Researcher: The target is an ATP-binding cassette domain-containing protein from Runella, possibly just one domain of it: MEPITILEIDSVELSFDERKILQSVYLKIPRYQITSILGRNGCGKSSLLQIVFGTMRATNKSVRVNGRYVESLYRQRNVARYLPQHPLTPSSMKVKDALAWYGVNLNEAKYNKLPTLISQRMGELSGGERRFIEALMVLLSPVPFVLLDEPFTNLAPIYVEVLKQHIVEQKQNKGVLITDHLYREVLDIADQNYLIQNGTTYLLTNPRQELVDRGYLPG

The starting nanobody, numbered sequentially along its chain, is: QVQLQESGGGLVQPGGSLRLSCAASGLVSSINAMGWFRQAPGKEREFVAMILLKIGYTDYADSVKGRFTISRDNGKNTVYLQMDSLKPEDTAVYYCAASVSDYQEFRDEDVYDSWGQGTQVTVSS

Here is the predicted structure of the unmutated complex.
């Protein structure tokens, strides 16, 4: 069995009525790298992740794992996990059960409050803490790719820093595709950066300067 | 691929019990969740119960909570639905379903990849 090393997205098109949201999107997500998708709210970042994962229909798409076309990534056993913006787990599920469900090795979860939380139910956590635990659940899964939809948004700064450290550590095991509008947090850790603008993707070669030039960051 | 075969349906009086079985075969190690759905004549298929096979987590539709129990048989890849205190409203074709996906709302039938052919449950006086 050949090791899985690359996830490729090509020719993504999405239209609602007469409005084109995505036009000919192209991305490569190598394993062992952190790849980002940057852009303003409403530019199609979440829709793109859903299309890549297969939970949203596109007008057109090509998603390939090691060059082989897949129609729905979520139906490929143990290839990818996805963190959506909405709660991932039932509120009644215990934290320990959620982590076990995704096959998380607890030794990799370096969060000092975790032992006090594992017997609690997901719905008993604060919204920020629940979000953080769900992000770890996806990130620490034993799969070659993880897709993270705005994992830093609405997290307290301490959770953002802990999560960034886990993402950097996990790239030795997997490819990480991340989208967020907290540009500085993403730029701190990403190896490759794409920008969605006007429905298409641009690979940024000098991302901080290009984001300044395009008006996404102050100079 | 996964094949599912239901059994245990039949005719029962109100207040009675039935136990449905669903035997899975094929690539059974790939199954993440199994569930039961039901469809009465002229109605949409609706969620009844589900179980996550790895950890034993269960969920039920409100209409059956406290009366139905989903369980699993370790090592045989069989899931059971114990149906107690049956009502005429429980009359339907019951379908077993399995999902290989590890990301889902498991009450949503679109999550399930494999389906049995169904078994009839009739609750009548």
């Amino acid at each position: 069995m050949e090791p899985i090393t690359i996830l490729e997205i090509d020719s993504v098109e999405l239209s609602f009525d007469e409005r084109k949201i995505l036009q000919s999107v192209y991305l490569k997500i190598p394993r062992y790298q952190i790849t980002s998708i940057l852009g303003r709210n409403g530019c199609g970042k979440s829709s793109l992740l859903q299309i890549v994962f297969g939970t949203m229909r596109a007008t057109n798409k090509s998603v390939r794992v090691n060059g082989r076309y897949v129609e729905s990534l979520y139906r490929q056993r143990n290839v990818a996990r996805y963190l959506p913006q909405h709660p991932l787990t039932p509120s009644s599920m215990k934290v320990k059960d959620a982590l076990a469900w995704y096959g998380v090795n607890l030794n990799e979860a370096k969060y000092n409050k975790l032992p006090t939380l594992i017997s609690q139910r997901m719905g008993e956590l604060s919204g920020g803490e629940r979000r953080f635990i769900e992000a770890l659940m996806v990130l620490l899964s034993p799969v070659p790719f993880v897709l993270l939809d705005e994992p830093f948004t609405n997290l307290a700064p301490i959770y953002v820093e802990v999560l960034k450290q886990h993402i950097v550590e996990q790239k030795q095991n997997k490819g990480v595709l991340i989208t967020d509008h907290l540009y500085r947090e993403v730029l701190d850790i990403a190896d490759q950066n794409y920008l969605i603008q006007n429905g298409t993707t641009y690979l940024l070669t000098n991302p901080r300067q290009e984001l300044v030039d395009r008006g996404y960051l102050p100079g | 691929q996964v094949q599912l075969q239901e059994s245990g349906g039949g005719l029962v009086q109100p207040g009675g019990s039935l136990r449905l079985s669903c035997a899975a075969s094929g690539l059974v190690s790939s199954i993440n969740a199994m569930g039961w759905f039901r469809q009465a004549p002229g109605k949409e298929r609706e969620f009844v119960a589900m179980i996550l096979l790895k950890i034993g987590y269960t969920d039920y539709a409100d209409s059956v909570k406290g009366r139905f129990t989903i369980s699993r048989d370790n090592g045989k890849n069989t899931v059971y639905l114990q149906m107690d205190s049956l009502k005429p409203e429980d009359t339907a074709v019951y379908y077993c379903a399995a999902s290989v996906s590890d990301y889902q709302e498991f009450r949503d039938e679109d999550v399930y990849d494999s389906w049995g052919q169904g078994t009839q449950v009739t609750v009548s006086s």

Modeller: All structures and outcomes here come from computation, so they are plausible but untested by measurement.

Researcher: The first design combines p.Ile31Val in CDR1, p.Leu52Tyr in CDR2 and p.Asp110Leu in CDR3. How does it compare with the starting nanobody, our reference?

Modeller: It is predicted to impair binding greatly. In the reference, Ile31 only grazes target Arg77, Leu52 rests on target Trp101, and the backbone of Asp110 hydrogen-bonds to target Arg75. The variant has no reliable pose, so the replacements cannot be judged separately.

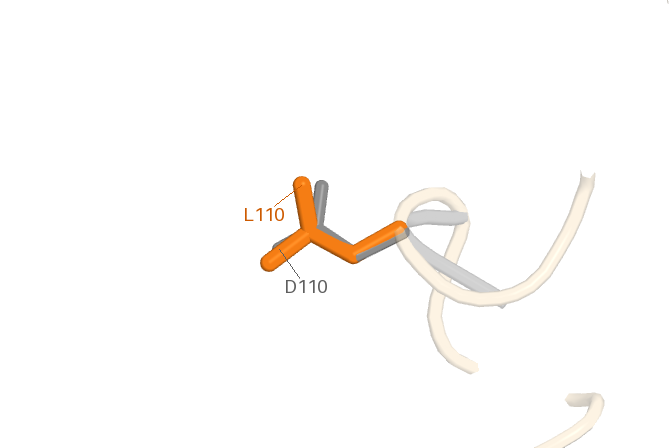
p.Asp110Leu laid onto the earlier pose, with the old side chain gray and the new one orange; target residues, blue in these close-ups, are too distant to appear. Only one of the repeated predictions is pictured each time, with dashes for its possible hydrogen bonds; the text goes by what most predictions agree on, which may be fewer bonds.

Researcher: What about p.Ser30Arg in CDR1, with p.Ser101Leu and p.Asp102Gly in CDR3?

Modeller: A large loss is predicted, again without a dependable pose. The original serines lie against target Arg77 and Tyr74, respectively, and Asp102 forms a salt bridge with target Arg81. An arginine beside Arg77 might be repelled, and glycine might loosen the loop, but neither is tested alone.

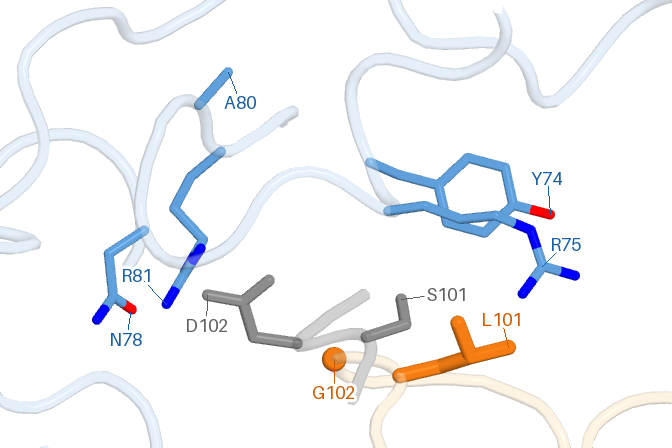
p.Asp102Gly and p.Ser101Leu near target Tyr74, Arg75 and Arg81.

Researcher: And p.Asp113Leu alone, in CDR3?

Modeller: Predicted binding is essentially unchanged. Leucine lies against target Arg75, where aspartate makes a salt bridge, and binder Tyr57 loses its hydrogen bond to target Ser92. That salt bridge therefore seems dispensable, perhaps because arginine also offers a nonpolar stretch to lean on. The reference keeps Asp113.

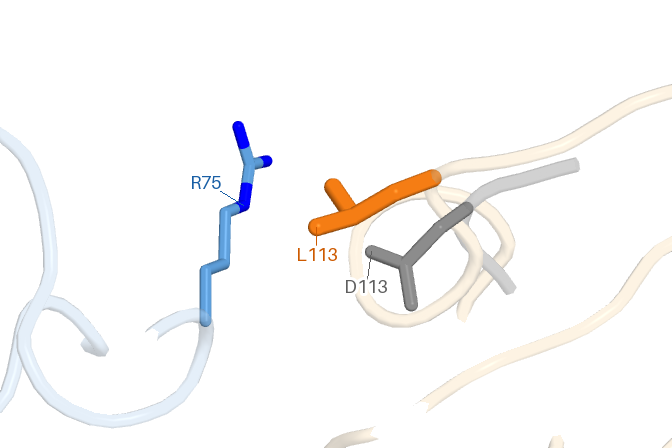
p.Asp113Leu beside target Arg75.

Researcher: Next come three neighbours in CDR3: p.Asp102Val, p.Tyr103Ile and p.Gln104Phe.

Modeller: Together they are predicted to improve binding. Val102 gives up the salt bridge but still touches target Arg81, and meets target Tyr74 through packing and a backbone hydrogen bond. Ile103 retains the tyrosine's contacts with target Phe53 and Thr55 and adds Tyr74. Where Gln104 has no lasting contact, phenylalanine settles among target Thr89, Pro90, Met93, Trp101 and Tyr102.

Elsewhere, binder Val100 and Val111 engage target Arg75, while binder Asn32 and Phe106 lose their hold on target Trp101. Covering more nonpolar surface probably helps, though the credit belongs to the set. This becomes the reference.

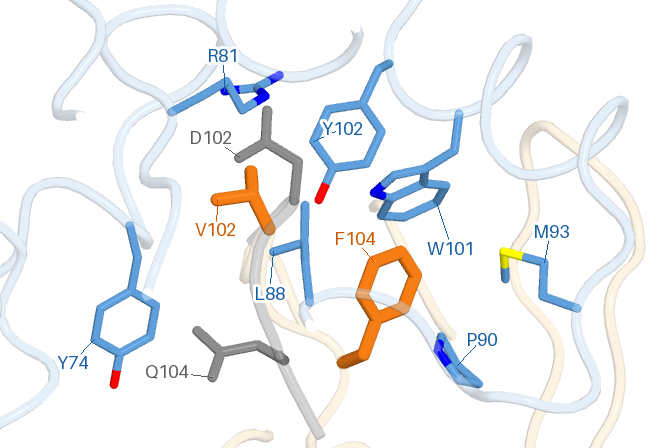
p.Asp102Val and p.Gln104Phe with target Tyr74, Arg81, Pro90, Met93, Trp101 and Tyr102.

Researcher: What does p.Leu52Tyr do by itself on that reference?

Modeller: The prediction is a severe loss. Leucine sits against target Trp101, whereas the tyrosine design has no trustworthy pose. Its longer, rigid ring may not fit there. This replacement could be enough to explain the first design's result too.

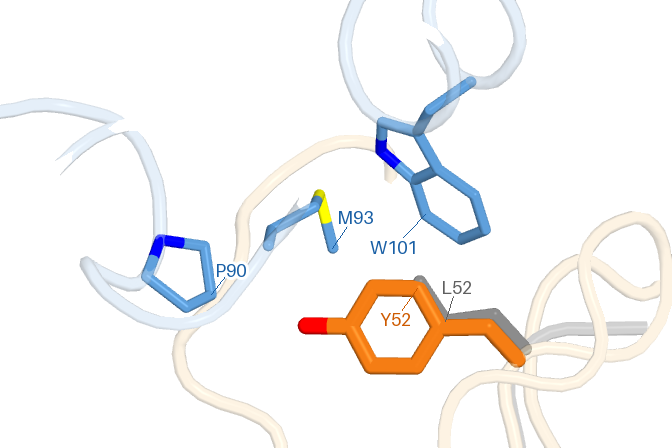
p.Leu52Tyr near target Pro90, Met93 and Trp101.

Researcher: Suppose we combine p.Ser29Trp in CDR1 with p.Val100Gln and p.Phe104Trp in CDR3.

Modeller: That is predicted to impair binding sharply. Trp29 packs against target Arg77 and makes a backbone hydrogen bond to it, where serine hardly reaches. Gln100 only brushes target Tyr74 and Arg75, losing valine's packing against the latter. Trp104 keeps the phenylalanine's partners, adds target Leu88 and hydrogen-bonds to target Tyr102. These mostly richer contacts do not explain the loss, and no single replacement can be blamed.

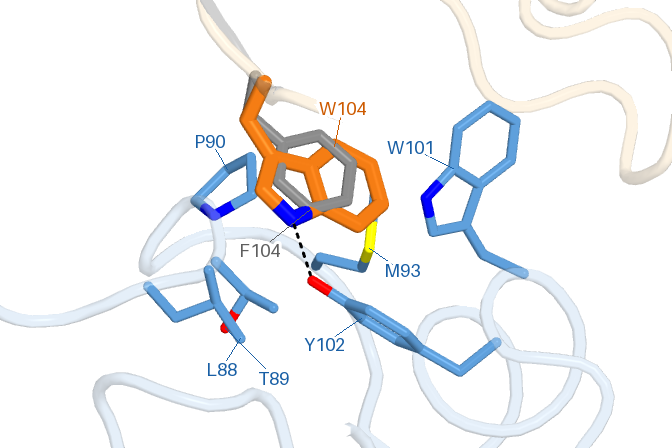
p.Phe104Trp among target Leu88, Thr89, Pro90, Met93, Trp101 and Tyr102.

Researcher: How does p.Phe106Trp, also in CDR3, fare?

Modeller: It gives a predicted gain. Phe106 has no stable contact in the reference, but tryptophan reaches target Pro90 and Trp101, its broader ring presumably spanning the gap. Binder Val102 now also touches target Trp101 and Tyr102, and Phe104 reaches target Leu88. A few contacts lapse, including the backbone bond from Val102 to target Tyr74. Trp106 joins the reference.

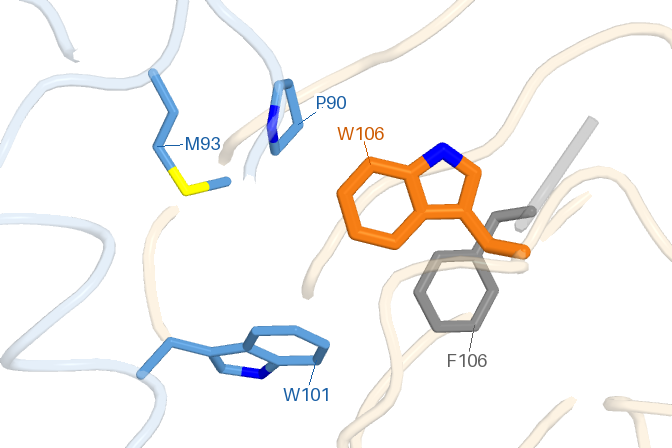
p.Phe106Trp next to target Pro90, Met93 and Trp101.

Researcher: What if p.Val102Asp restores the original residue there?

Modeller: Binding is predicted to suffer badly. Aspartate recovers the salt bridge to target Arg81 and still touches target Trp101, adding a backbone hydrogen bond, but it loses valine's packing against target Tyr102. I infer that the salt bridge cannot repay the cost of sheltering a charge from water beside those aromatic rings.

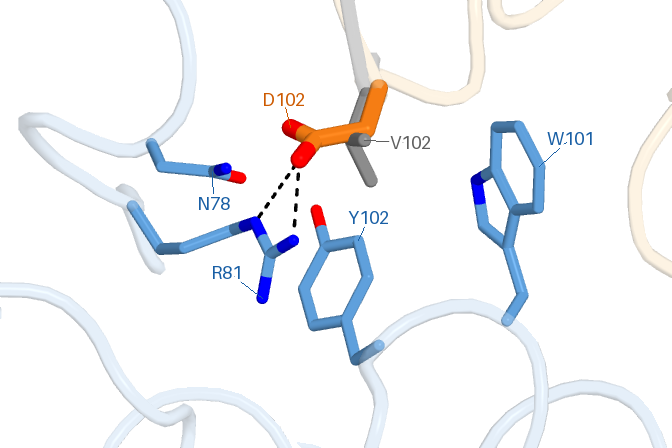
p.Val102Asp with target Arg81, Trp101 and Tyr102.

Researcher: And p.Val102Pro at the same position?

Modeller: This too brings a large predicted loss. Proline stays against target Arg81 and makes a backbone hydrogen bond to target Tyr102, but no longer packs against that ring or target Trp101. Being nonpolar seems insufficient. Valine's branched shape may matter, and proline may also constrain the loop awkwardly.

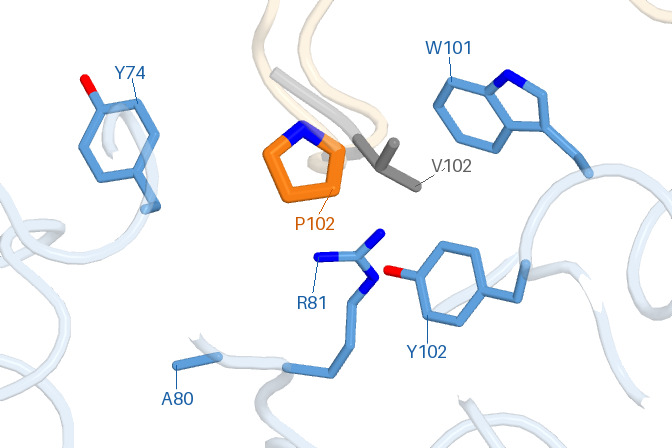
p.Val102Pro near target Tyr74, Arg81, Trp101 and Tyr102.

Researcher: Now take p.Ser101Thr, p.Ile103Thr and p.Phe104Val together.

Modeller: They are predicted to impair binding. Thr101 still leans on target Tyr74 but lacks serine's hydrogen bond to its backbone. Thr103 loses isoleucine's contacts with target Phe53 and Tyr74, and merely skims target Trp101. Val104 keeps target Leu88, Thr89 and Trp101 but falls short of Pro90, Met93, Tyr102 and Met137. The smaller side chains at 103 and 104 probably leave nonpolar surface uncovered, despite some contacts returning in CDR1 and CDR2.

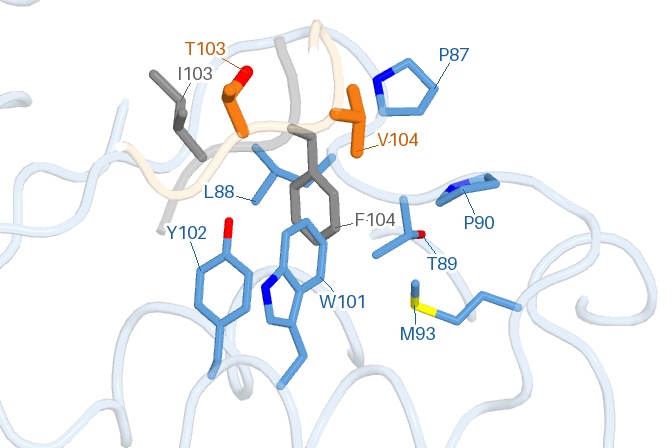
p.Phe104Val and p.Ile103Thr with target Leu88, Thr89, Pro90, Met93, Trp101 and Tyr102.

Researcher: What happens with p.Tyr57Trp in CDR2, plus p.Ile103Phe and p.Phe104Pro?

Modeller: A loss is predicted here as well. Trp57 keeps target Pro90 and Met93, and touches Ser92 without tyrosine's hydrogen bond. Phe103 holds target Phe53 and Tyr74 and adds Thr55. Pro104 retains only target Leu88 from the phenylalanine's broad patch. That emptied site is a plausible cause, although the replacements are not separated.

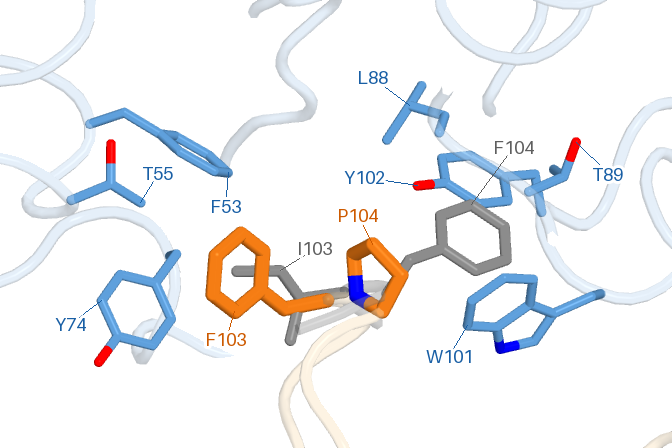
p.Phe104Pro and p.Ile103Phe with target Phe53, Thr55, Tyr74, Leu88 and Trp101.

Researcher: What about p.Asn32Glu in CDR1?

Modeller: It is predicted to improve binding. Asparagine scarcely touches target Trp101 in the reference, whereas glutamate hydrogen-bonds to it. The longer side chain probably brings an acceptor within easier reach of the indole NH. Glu32 is carried into the reference.

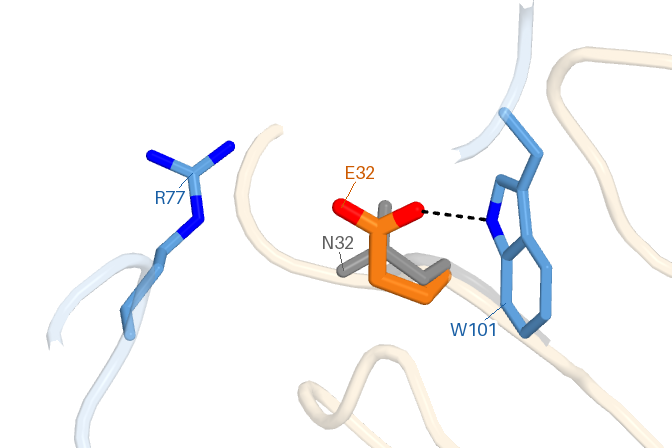
p.Asn32Glu with target Arg77 and Trp101.

Researcher: And p.Ser101Gly, p.Val102Asp and p.Ile103Asp in combination?

Modeller: The predicted loss is large, and no credible pose emerges. In the reference, this stretch covers target Phe53, Tyr74, Arg81, Trp101 and Tyr102. A flexible glycine followed by two charges probably suits that largely aromatic surface poorly, consistent with the earlier result for p.Val102Asp alone.

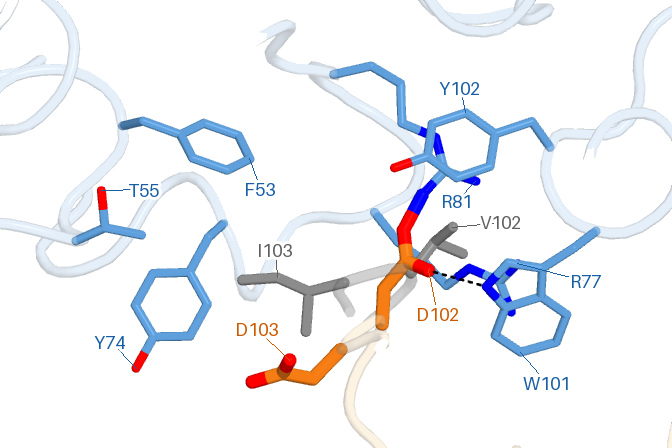
p.Val102Asp and p.Ile103Asp near target Phe53, Tyr74, Arg81, Trp101 and Tyr102.

Researcher: How does p.Ile55Val in CDR2 compare?

Modeller: Predicted binding stays about level. Valine keeps isoleucine's contacts with target Asp97 and Trp101 and adds Ala100, so the extra carbon seems unnecessary. The reference retains Ile55.

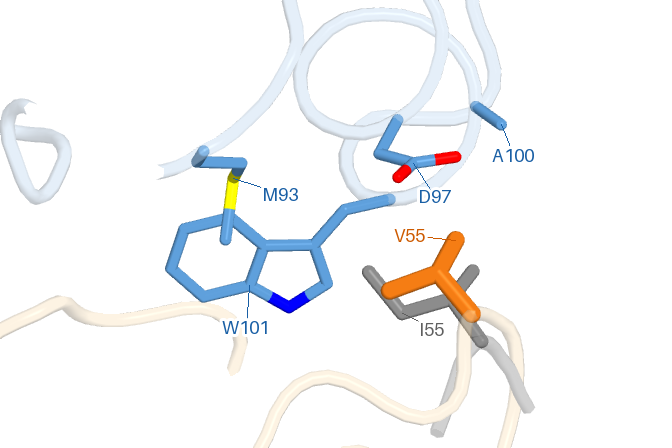
p.Ile55Val beside target Asp97, Ala100 and Trp101.

Researcher: Which design is best overall?

Modeller: The one carrying p.Asn32Glu, p.Asp102Val, p.Tyr103Ile, p.Gln104Phe and p.Phe106Trp. It has a confidently modelled interface and a large predicted gain over the start.

Its sequence is: QVQLQESGGGLVQPGGSLRLSCAASGLVSSIEAMGWFRQAPGKEREFVAMILLKIGYTDYADSVKGRFTISRDNGKNTVYLQMDSLKPEDTAVYYCAASVSVIFEWRDEDVYDSWGQGTQVTVSS

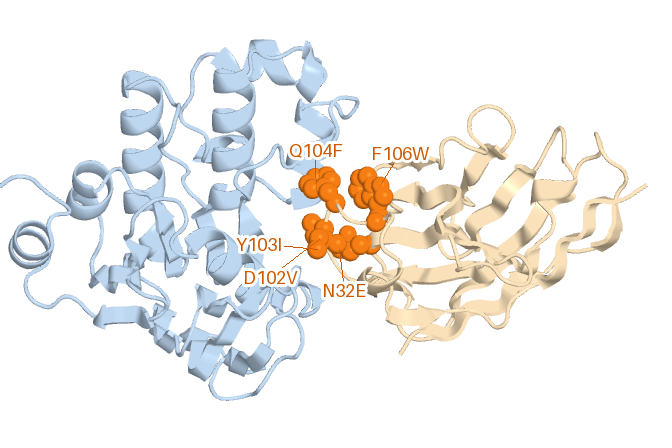
The final complex, with the target pale blue, the binder pale orange and the side chains that differ from the start as orange spheres.

Researcher: So what does this target want from a binder?

Modeller: The predictions favor nonpolar coverage around target Trp101 and Tyr102, supplied mainly by CDR3. That means a compact, branched valine at binder position 102, a hydrophobic residue at 103 against target Phe53 and Tyr74, phenylalanine at 104 in the patch around Pro90 and Met93, and tryptophan at 106.

They also favor glutamate at 32 and leucine at 52, both meeting target Trp101. Binder Ser101 and Tyr57 contribute hydrogen bonds, though neither is varied alone. Position 55 tolerates valine, and 113 tolerates leucine.

The predictions argue against tyrosine at 52 and against aspartate or proline at 102, even though aspartate pairs with target Arg81. Less certainly, since the evidence comes from combined replacements, they disfavor small or polar residues at 103 and small ones at 104.